# Designing a minibinder against a MarR-type protein

The target is an HTH marR-type domain-containing protein from Actinomycetes.

Target sequence: MDERERAVAEFQRAGRESSRLSVLFRHALAGRLGLTVTDMECLDFLMDTGSATAGQLAEQTNLTTGAITSMIRRLEHAGYISSERDPADRRRVVATINPAKIAEGVELYQSYGDEVAEVLNGYTTEQLVFLSQHYDRMSAAYTRQMQRLRTG

Starting minibinder: SKEELYEEFNRANKEALAVLKKIYYEAGILNDENIEELEKFLEELEKVLEKIEKREDVPEGDKERVRQIVKWWKELIELLKKALERKKAKQ

Predicted complex (target, then binder):
């Protein structure tokens, strides 16, 4: 195996391990917050939008209508969101994020953020630019492959 | 118009959420600069709320929702300041 083949193999090995641990970390973090990973995906989406309809949340999480209704009730009871019916369309429920409740986990997130910052501090600016371009290219590839699986 | 005020409020709220997201996810460190940025957006939200409160064509339900969001941001900023104080004390 030549030098390039060894580098590709090692890159792929490291990538698989990093991806596996990232999934495990998300589950552990969700567990510490009393949330599921799907709950965290919903809240992360609401952090981008401020509010969303139940339909938008269902699309984002790939959950059934019943599962979305149950999730909204649970998150509202726990204080993470508030919900209200759209007066113009009673089938439309709108969820709004509560940023103050989100902040209760901030110190847990800051420990992770501090460790990531230390890792990134070991890179040059040029290396960070390269790594960012790599992630962009892989994200585009994943997007195309996910689309192929939906249509194919 | 009330629609313009709603848009101003929603824009400022999204900007504040973006700062909060940096604190949580993007290796953005909880620090004085990020808290100051949130305080600037809170001031903007409060100014828009004041204008909304004065409008007769804004339903009371909408005024309550806007008041609640502003209240939530005030609570958040206090929590972040306390968290930052604890972080500094450990250093």
């Amino acid at each position: 195996m030549d030098e390039r083949e060894r580098a590709v193999a090692e890159f792929q090995r490291a990538g698989r391990e990093s991806s596996r641990l990232s999934v495990l970390f998300r589950h552990a973090l969700a567990g510490r917050l009393g949330l599921t990973v799907t709950d965290m995906e919903c809240l992360d989406f609401l952090m981008d939008t401020g509010s969303a309809t139940a339909g938008q949340l269902a699309e984002q999480t790939n959950l059934t209508t019943g599962a979305i209704t149950s999730m909204i009730r649970r998150l509202e009871h726990a204080g993470y969101i508030s919900s209200e019916r759209d007066p113009a369309d009673r089938r439309r429920v709108v969820a709004t994020i509560n940023p103050a409740k989100i902040a209760e986990g901030v110190e847990l997130y800051q420990s992770y953020g501090d460790e990531v910052a230390e890792v990134l501090n070991g890179y040059t600016t040029e290396q960070l630019v390269f790594l960012s371009q790599h992630y962009d290219r892989m994200s585009a590839a994943y997007t195309r492959q996910m689309q192929r699986l939906r249509t194919g | 118009s009330k629609e313009e005020l709603y848009e101003e409020f929603n824009r400022a709220n999204k900007e504040a959420l973006a700062v909060l997201k940096k604190i949580y996810y993007e290796a953005g460190i909880l620090n004085d600069e990020n808290i100051e940025e949130l305080e600037k957006f809170l001031e903007e939200l409060e100014k828009v709320l004041e204008k909304i409160e004065k409008r007769e064509d804004v339903p009371e339900g909408d005024k309550e929702r806007v008041r609640q969001i502003v209240k939530w941001w005030k609570e958040l900023i206090e929590l972040l300041k306390k968290a930052l104080e604890r972080k500094k004390a450990k250093q």

All structures and binding effects described here come from a structure prediction model, not from experiments.

## The surface around target M47, P99 and V106

Binder L20, in helix 1, packs against target M47, P99 and I102. How does L20Y compare with the starting design, our initial reference?

Predicted affinity falls, so leucine stays. Tyrosine keeps those partners, reaches target V106 and hydrogen bonds to the P99 backbone. The contacts do not explain the loss, though fitting a large polar ring here may cost more than it returns.

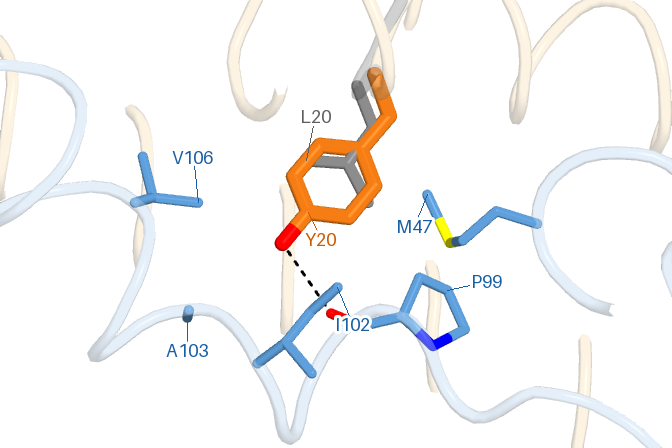
L20Y beside target M47, P99, I102 and V106, with the old side chain gray, the new one orange and target residues blue. Throughout, dashed lines are the polar contacts of just the one model drawn; the description keeps to bonds found in a majority of the models.

Binder K14 touches target T49, E75 grazes A100, and L76 rests on P99, A100 and A103. What happens when they change along with L20, in K14H/L20Y/E75I/L76Y?

Predicted affinity falls sharply, and the reference stands. The model cannot place this variant reliably, so its contacts are unknown. Two tyrosines might crowd target P99, but no single mutation can be blamed.

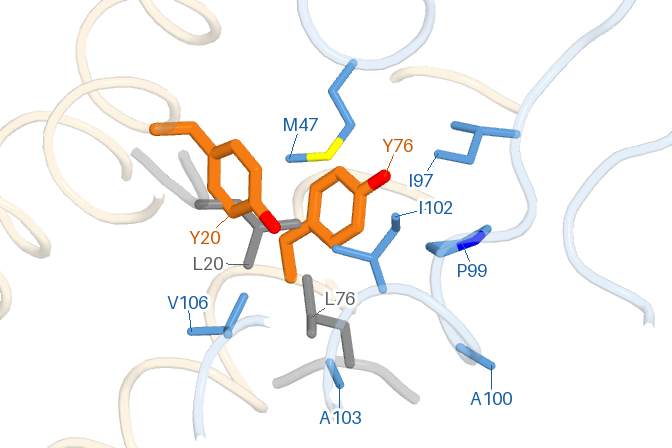
L20Y and L76Y near target M47, P99, A100 and A103.

Binder L17 lies against target M47 and I97, sharing M47 with its neighbor L20. How does L17I/L20F/E75K fare?

The variant is dropped because predicted affinity falls. Binder I17 loses target I97, F20 trades P99 for A103, and K75 meets A100. Elsewhere, contacts with target T49 and V116 disappear. The new helix 1 side chains are still hydrophobic, so their shapes may be the problem.

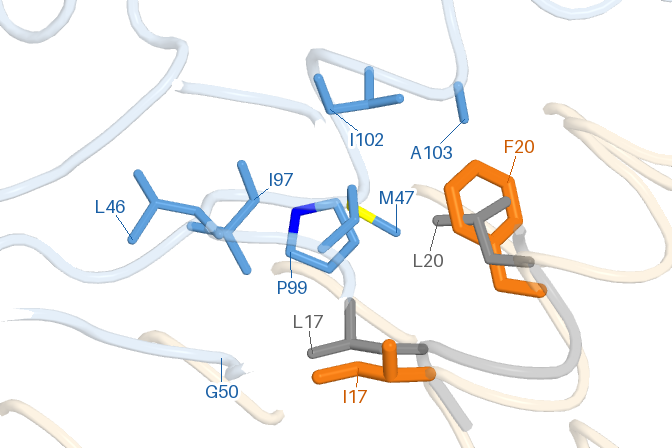
L20F and L17I near target M47, I97, P99 and I102.

Binder Y24 touches target I102, A103, V106 and Y109, and hydrogen bonds to the backbone of the first two. What does Y24L do?

Predicted affinity rises, and this variant becomes the reference. Leucine keeps target V106 and Y109 while giving up the hydrogen bonds. A compact hydrocarbon probably suits this nonpolar patch better, since a buried hydroxyl must shed water and its new bonds may not repay that cost.

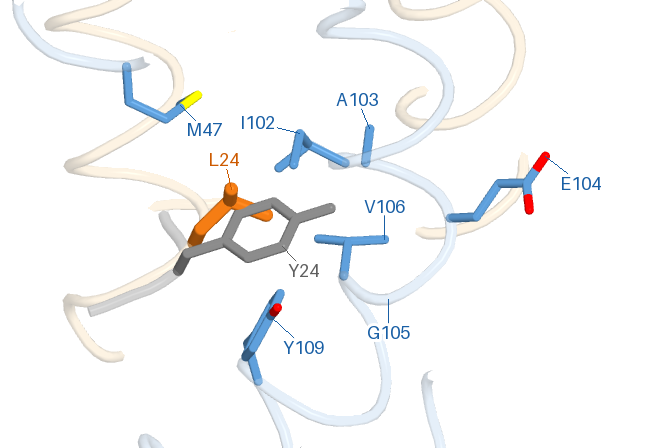
Y24L beside target I102, A103, V106 and Y109.

## Along the target helix from A100 to A117

Binder K90, at the end of helix 3, has no lasting contact with the target. Does K90R matter?

Predicted affinity is essentially unchanged, and lysine stays. Arginine only brushes target E107, apparently too lightly to count.

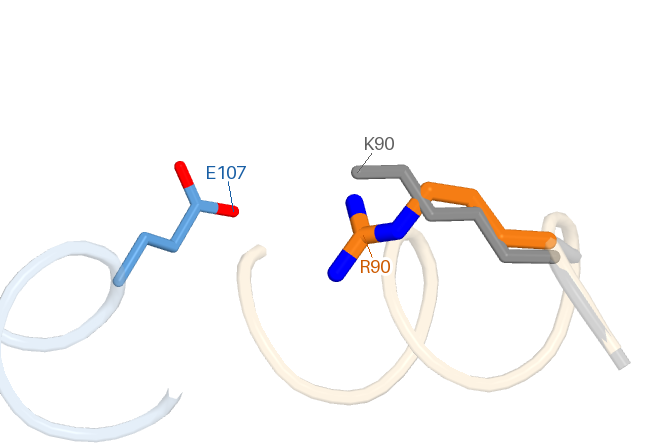
K90R near target E107.

In the binder loop after helix 1, A27 sits against target G113 and A117, E26 grazes Q110, and G28 skims Q110 and D114. What follows from E26M/A27L/G28A/E75H, which also alters the light contact with target A100?

There is a steep fall in predicted affinity, and nothing is kept. Binder L27 shifts to target V116, M26 has no stable partner, A28 grazes Q110 and G113, and H75 meets A100. The loop may need a small residue at 27 or glycine's flexibility at 28, though neither is tested alone.

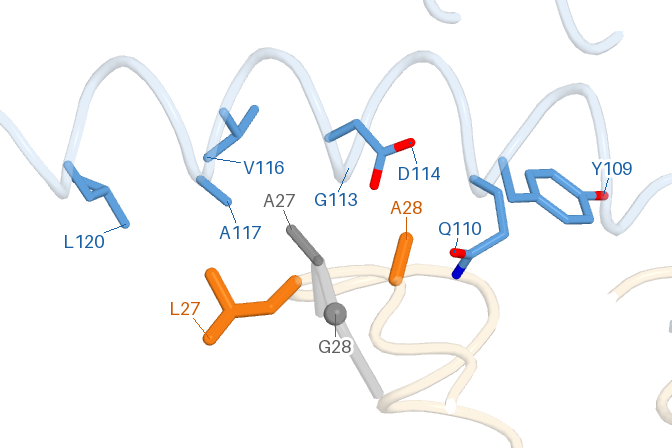
A27L and G28A beside target Q110, G113, V116 and A117.

In the reference, binder K14 touches target T49, L79 touches E104, and K87 hydrogen bonds to Q110. What is the effect of K14R/L79I/K87R?

Predicted affinity rises, and all three mutations enter the reference. Binder R14 keeps target T49, I79 spreads across A100, A103 and E104, and R87 forms a salt bridge with D114. Broader packing and charge pairing could both help, but their shares cannot be separated.

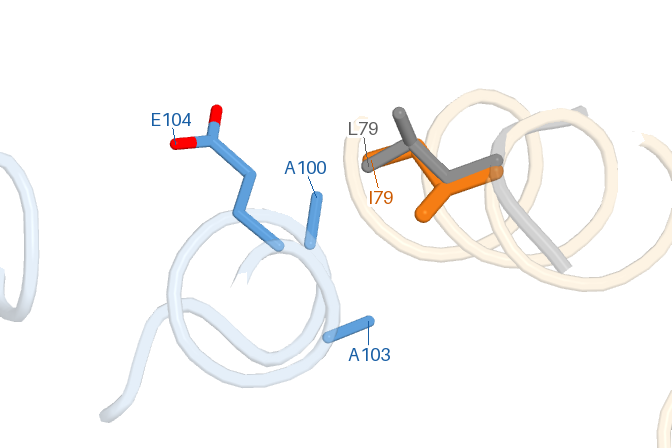
L79I beside target A100, A103 and E104.

Binder L17 contacts target M47 and I97, and L20 contacts M47 and P99. The binder's I23 backbone hydrogen bonds to target Q110, while R86 pairs with E107. How does L17P/L20Q/I23M/R86Q compare?

Predicted affinity falls far below that of the reference, which stays. Binder P17 keeps only target M47, while Q20 loses M47 and bonds to the P99 backbone. Binder M23 preserves its backbone bond, Q86 loses the salt bridge, and helix 3 packing shifts. Proline may distort helix 1, and glutamine brings a polar group onto a nonpolar surface.

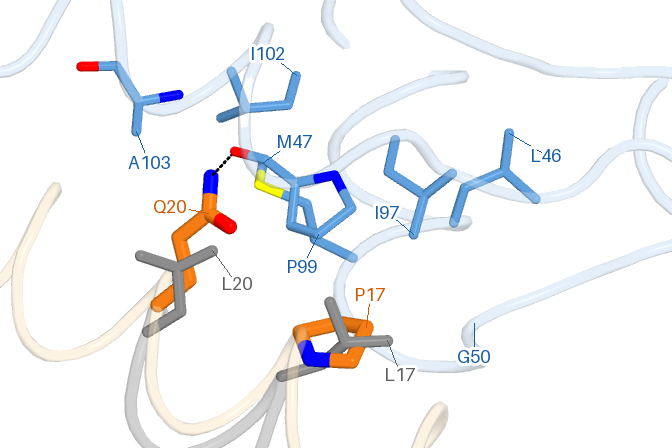
L17P and L20Q near target M47, I97 and P99.

Binder I79 covers target A100, A103 and E104. What does I79G do by itself?

Predicted affinity falls, so isoleucine remains. Glycine makes no lasting contact, suggesting that this packing matters. It may also destabilize helix 3.

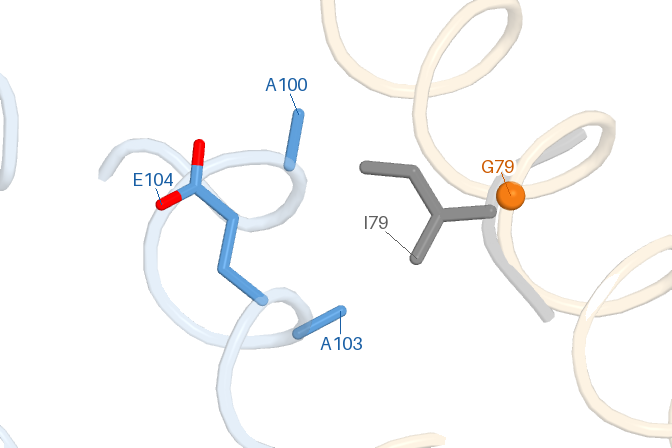
I79G beside target A100, A103 and E104.

Binder L24 now touches target I102, V106 and Y109, G28 grazes Q110, and L38 in helix 2 has no stable partner. What about L24Y/G28F/L38I/I79G?

The reference holds, as predicted affinity falls. Binder Y24 exchanges target V106 for G105, F28 meets G113 as A27 loses it, and neither I38 nor G79 engages the target. Y24 and G79 were each disfavored in single comparisons, so they could explain the result without the other two mutations.

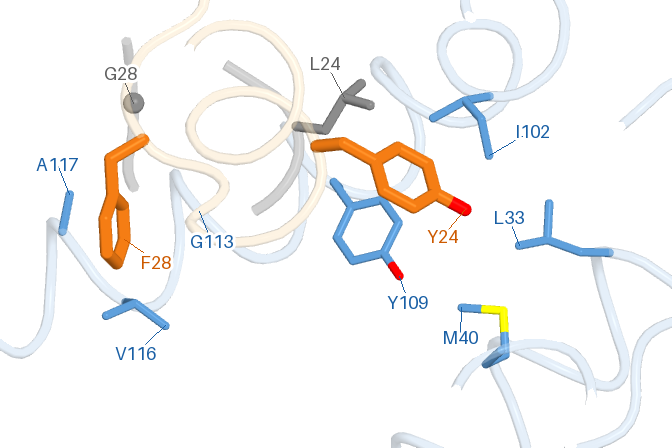
L24Y and G28F near target I102, Y109 and G113.

## The target's strands and the rim of the interface

Binder L17 rests on target M47 and I97, and L76 on P99, A100 and A103. Binder P59, in a loop, and D62, in helix 3, lack stable contacts. What does L17F/P59L/D62I/L76A bring?

Predicted affinity rises, making this the new reference. Binder F17 adds target P99, L59 and I62 both reach P87, and A76 keeps P99 and A100 while L80 picks up A103. Binder L20 moves from target M47 to I102, and R14 leaves T49. Wider hydrophobic coverage is a plausible cause, but the credit belongs to the whole set.

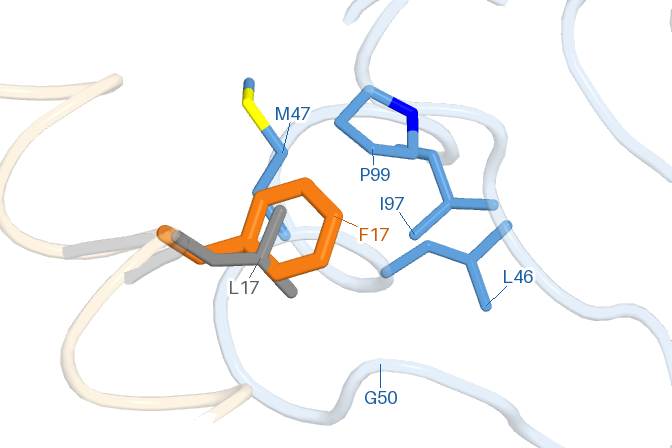
L17F beside target M47, I97 and P99.

Binder L20 touches target P99 and I102, R65 skims E84, P87, V94 and T96, R86 pairs with E107, and I29 has no stable partner. Where does L20V/I29K/R65E/R86E land?

Predicted affinity stays about level, and the variant is not adopted. Binder V20 only brushes target M47 and I102, the other new residues make no lasting contact, and A83 leaves E107. Unless effects cancel, a smaller aliphatic residue is tolerated at 20 and this salt bridge is dispensable.

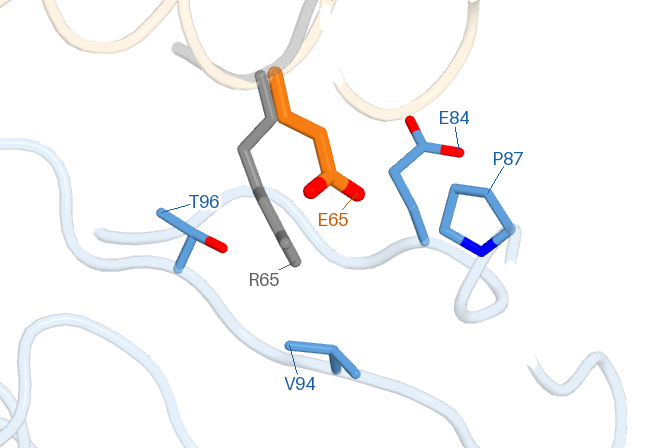
R65E near target E84, P87, V94 and T96.

Binder K51, in helix 2, does not engage the target. What comes of K51A?

Predicted affinity hardly moves, and the reference is retained. Alanine is also out of contact, which fits a position outside the interface.

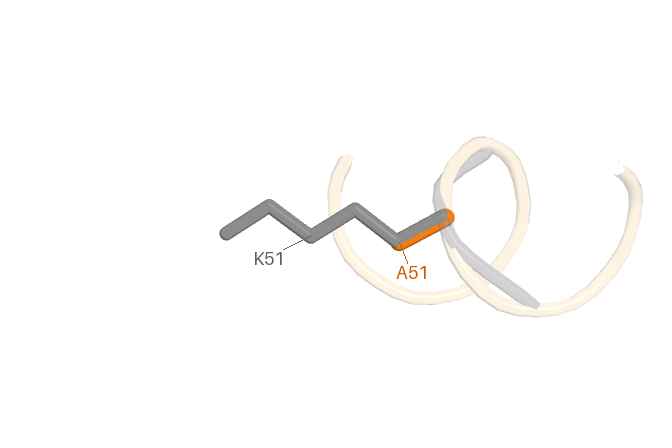
K51A, with no target residue close enough to draw.

Binder F17 covers target M47, I97 and P99, and L59 touches P87. Binder Y25 hydrogen bonds to target D44 and leans on Y109, while R87 engages Q110 and D114. How does F17Y/Y25I/L59V/R87N perform?

A fall in predicted affinity rules it out. Binder Y17 adds target G50 and a hydrogen bond to the I97 backbone, and R14 regains T49. However, binder I25, V59 and N87 make only glancing contacts, and those losses probably outweigh any gain.

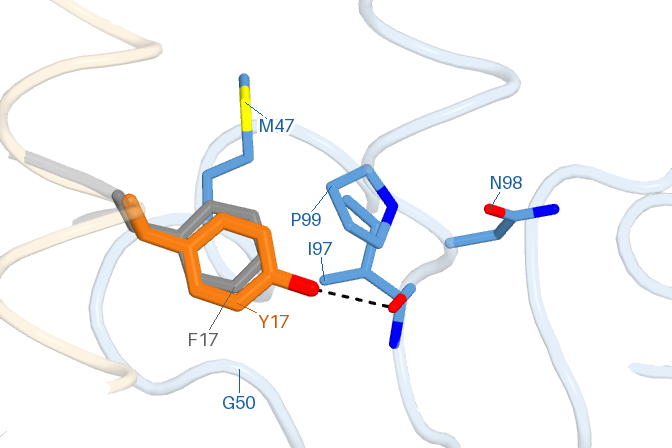
F17Y beside target M47, G50, I97 and P99.

Binder loop residue I29 has no persistent partner on the target. Does I29G make a difference?

Predicted affinity holds steady, and isoleucine stays. Glycine finds no partner either, so this side chain seems to contribute little.

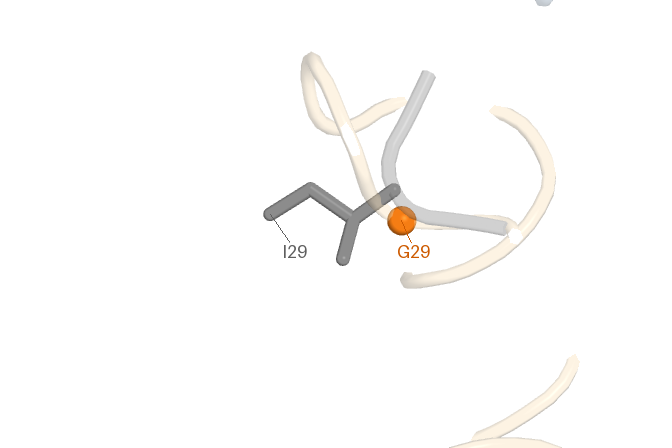
I29G, with no target residue near enough to show.

Binder E64, in helix 3, also lacks a stable contact. What does the charge reversal E64K do?

It leaves predicted affinity much the same and is not kept. Lysine remains unpaired with the target, suggesting that charge matters little here.

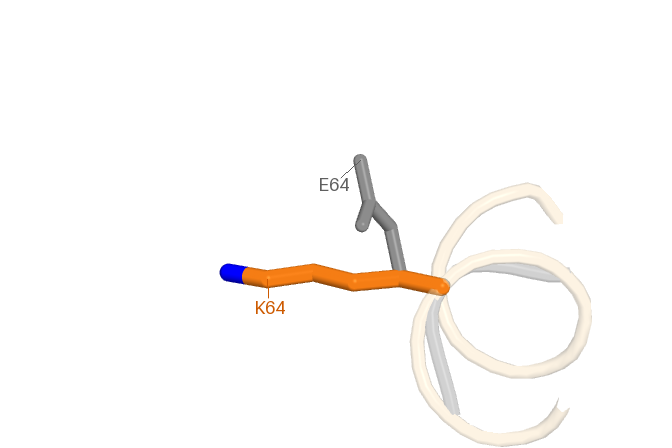
E64K, with no target residue within drawing range.

Binder I29, N31 and K90 all lack lasting target contacts. What results from I29G/N31M/K90R?

Predicted affinity is about equal to that of the reference, which stays. Binder R90 forms a salt bridge with target E107, G29 grazes Q110, and M31 stays clear. The binder's E26 backbone also bonds to target Q110, and L30 reaches V106. These additions bring no evident benefit, perhaps because water competes for the polar groups.

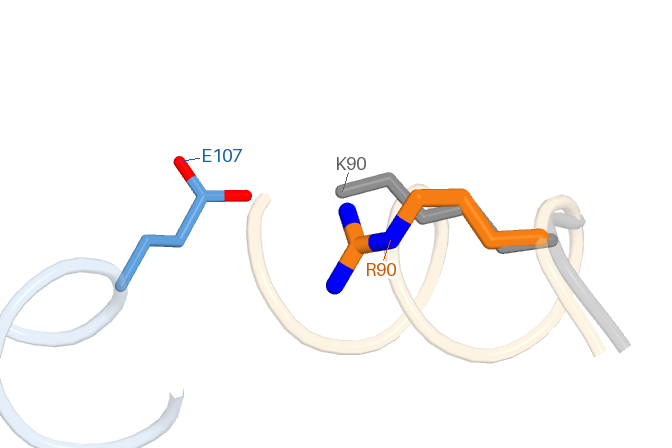
K90R beside target E107.

Binder N13, in helix 1, lightly touches target G50. What happens with N13A?

There is no clear change in predicted affinity, and asparagine remains. Alanine loses that touch, while binder F17 gains target G50 and K21 hydrogen bonds to the D44 backbone. These adjustments appear to matter little overall.

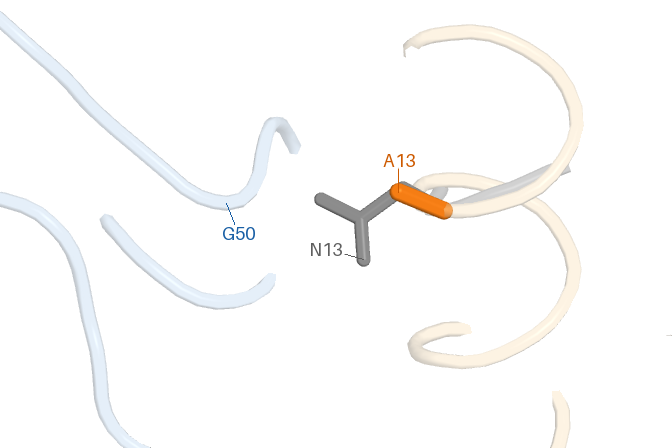
N13A near target G50.

## The whole interface

The best design is the reference established by L17F/P59L/D62I/L76A, which also carries Y24L and K14R/L79I/K87R. Its predicted affinity is far above that of the start, and its interface is modelled with confidence.

Final sequence: SKEELYEEFNRANREAFAVLKKILYEAGILNDENIEELEKFLEELEKVLEKIEKREDVLEGIKERVRQIVKWWKEAIEILKKALERRKAKQ

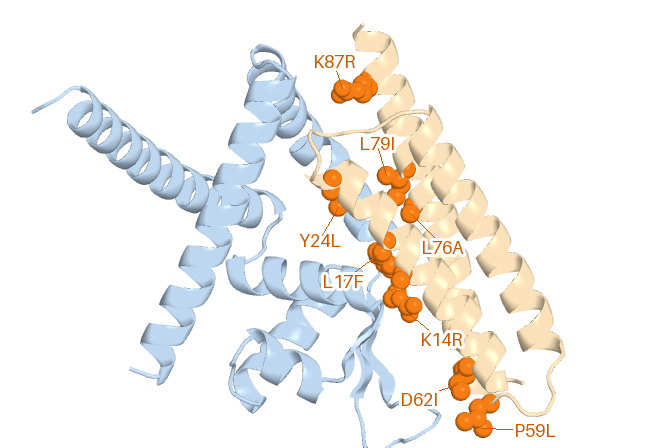
The final complex, with the target pale blue, the binder pale orange and side chains that differ from the start as orange spheres.

The predictions favor a hydrophobic binder face over target M47, I97, P99, I102, V106 and Y109. Single mutations give the clearest guidance: leucine over tyrosine at binder positions 20 and 24, and isoleucine over glycine at 79. An aromatic F17, a small A76, and nonpolar L59 and I62 against target P87 are favored as a group. Binder W72 and W73 also cover target P99, though neither is varied.

Around that core, the favored design pairs binder K21 with target D44 and D48, Y25 with D44, and R87 with Q110 and D114. Salt bridges to target E107 appear to matter little. The predictions argue against rings at binder position 20 and glycine at 79. With less certainty, because the mutations come in groups, they also disfavor proline at 17, glutamine at 20, added bulk at 27, 28 or 76, and shorter side chains at 25 and 87.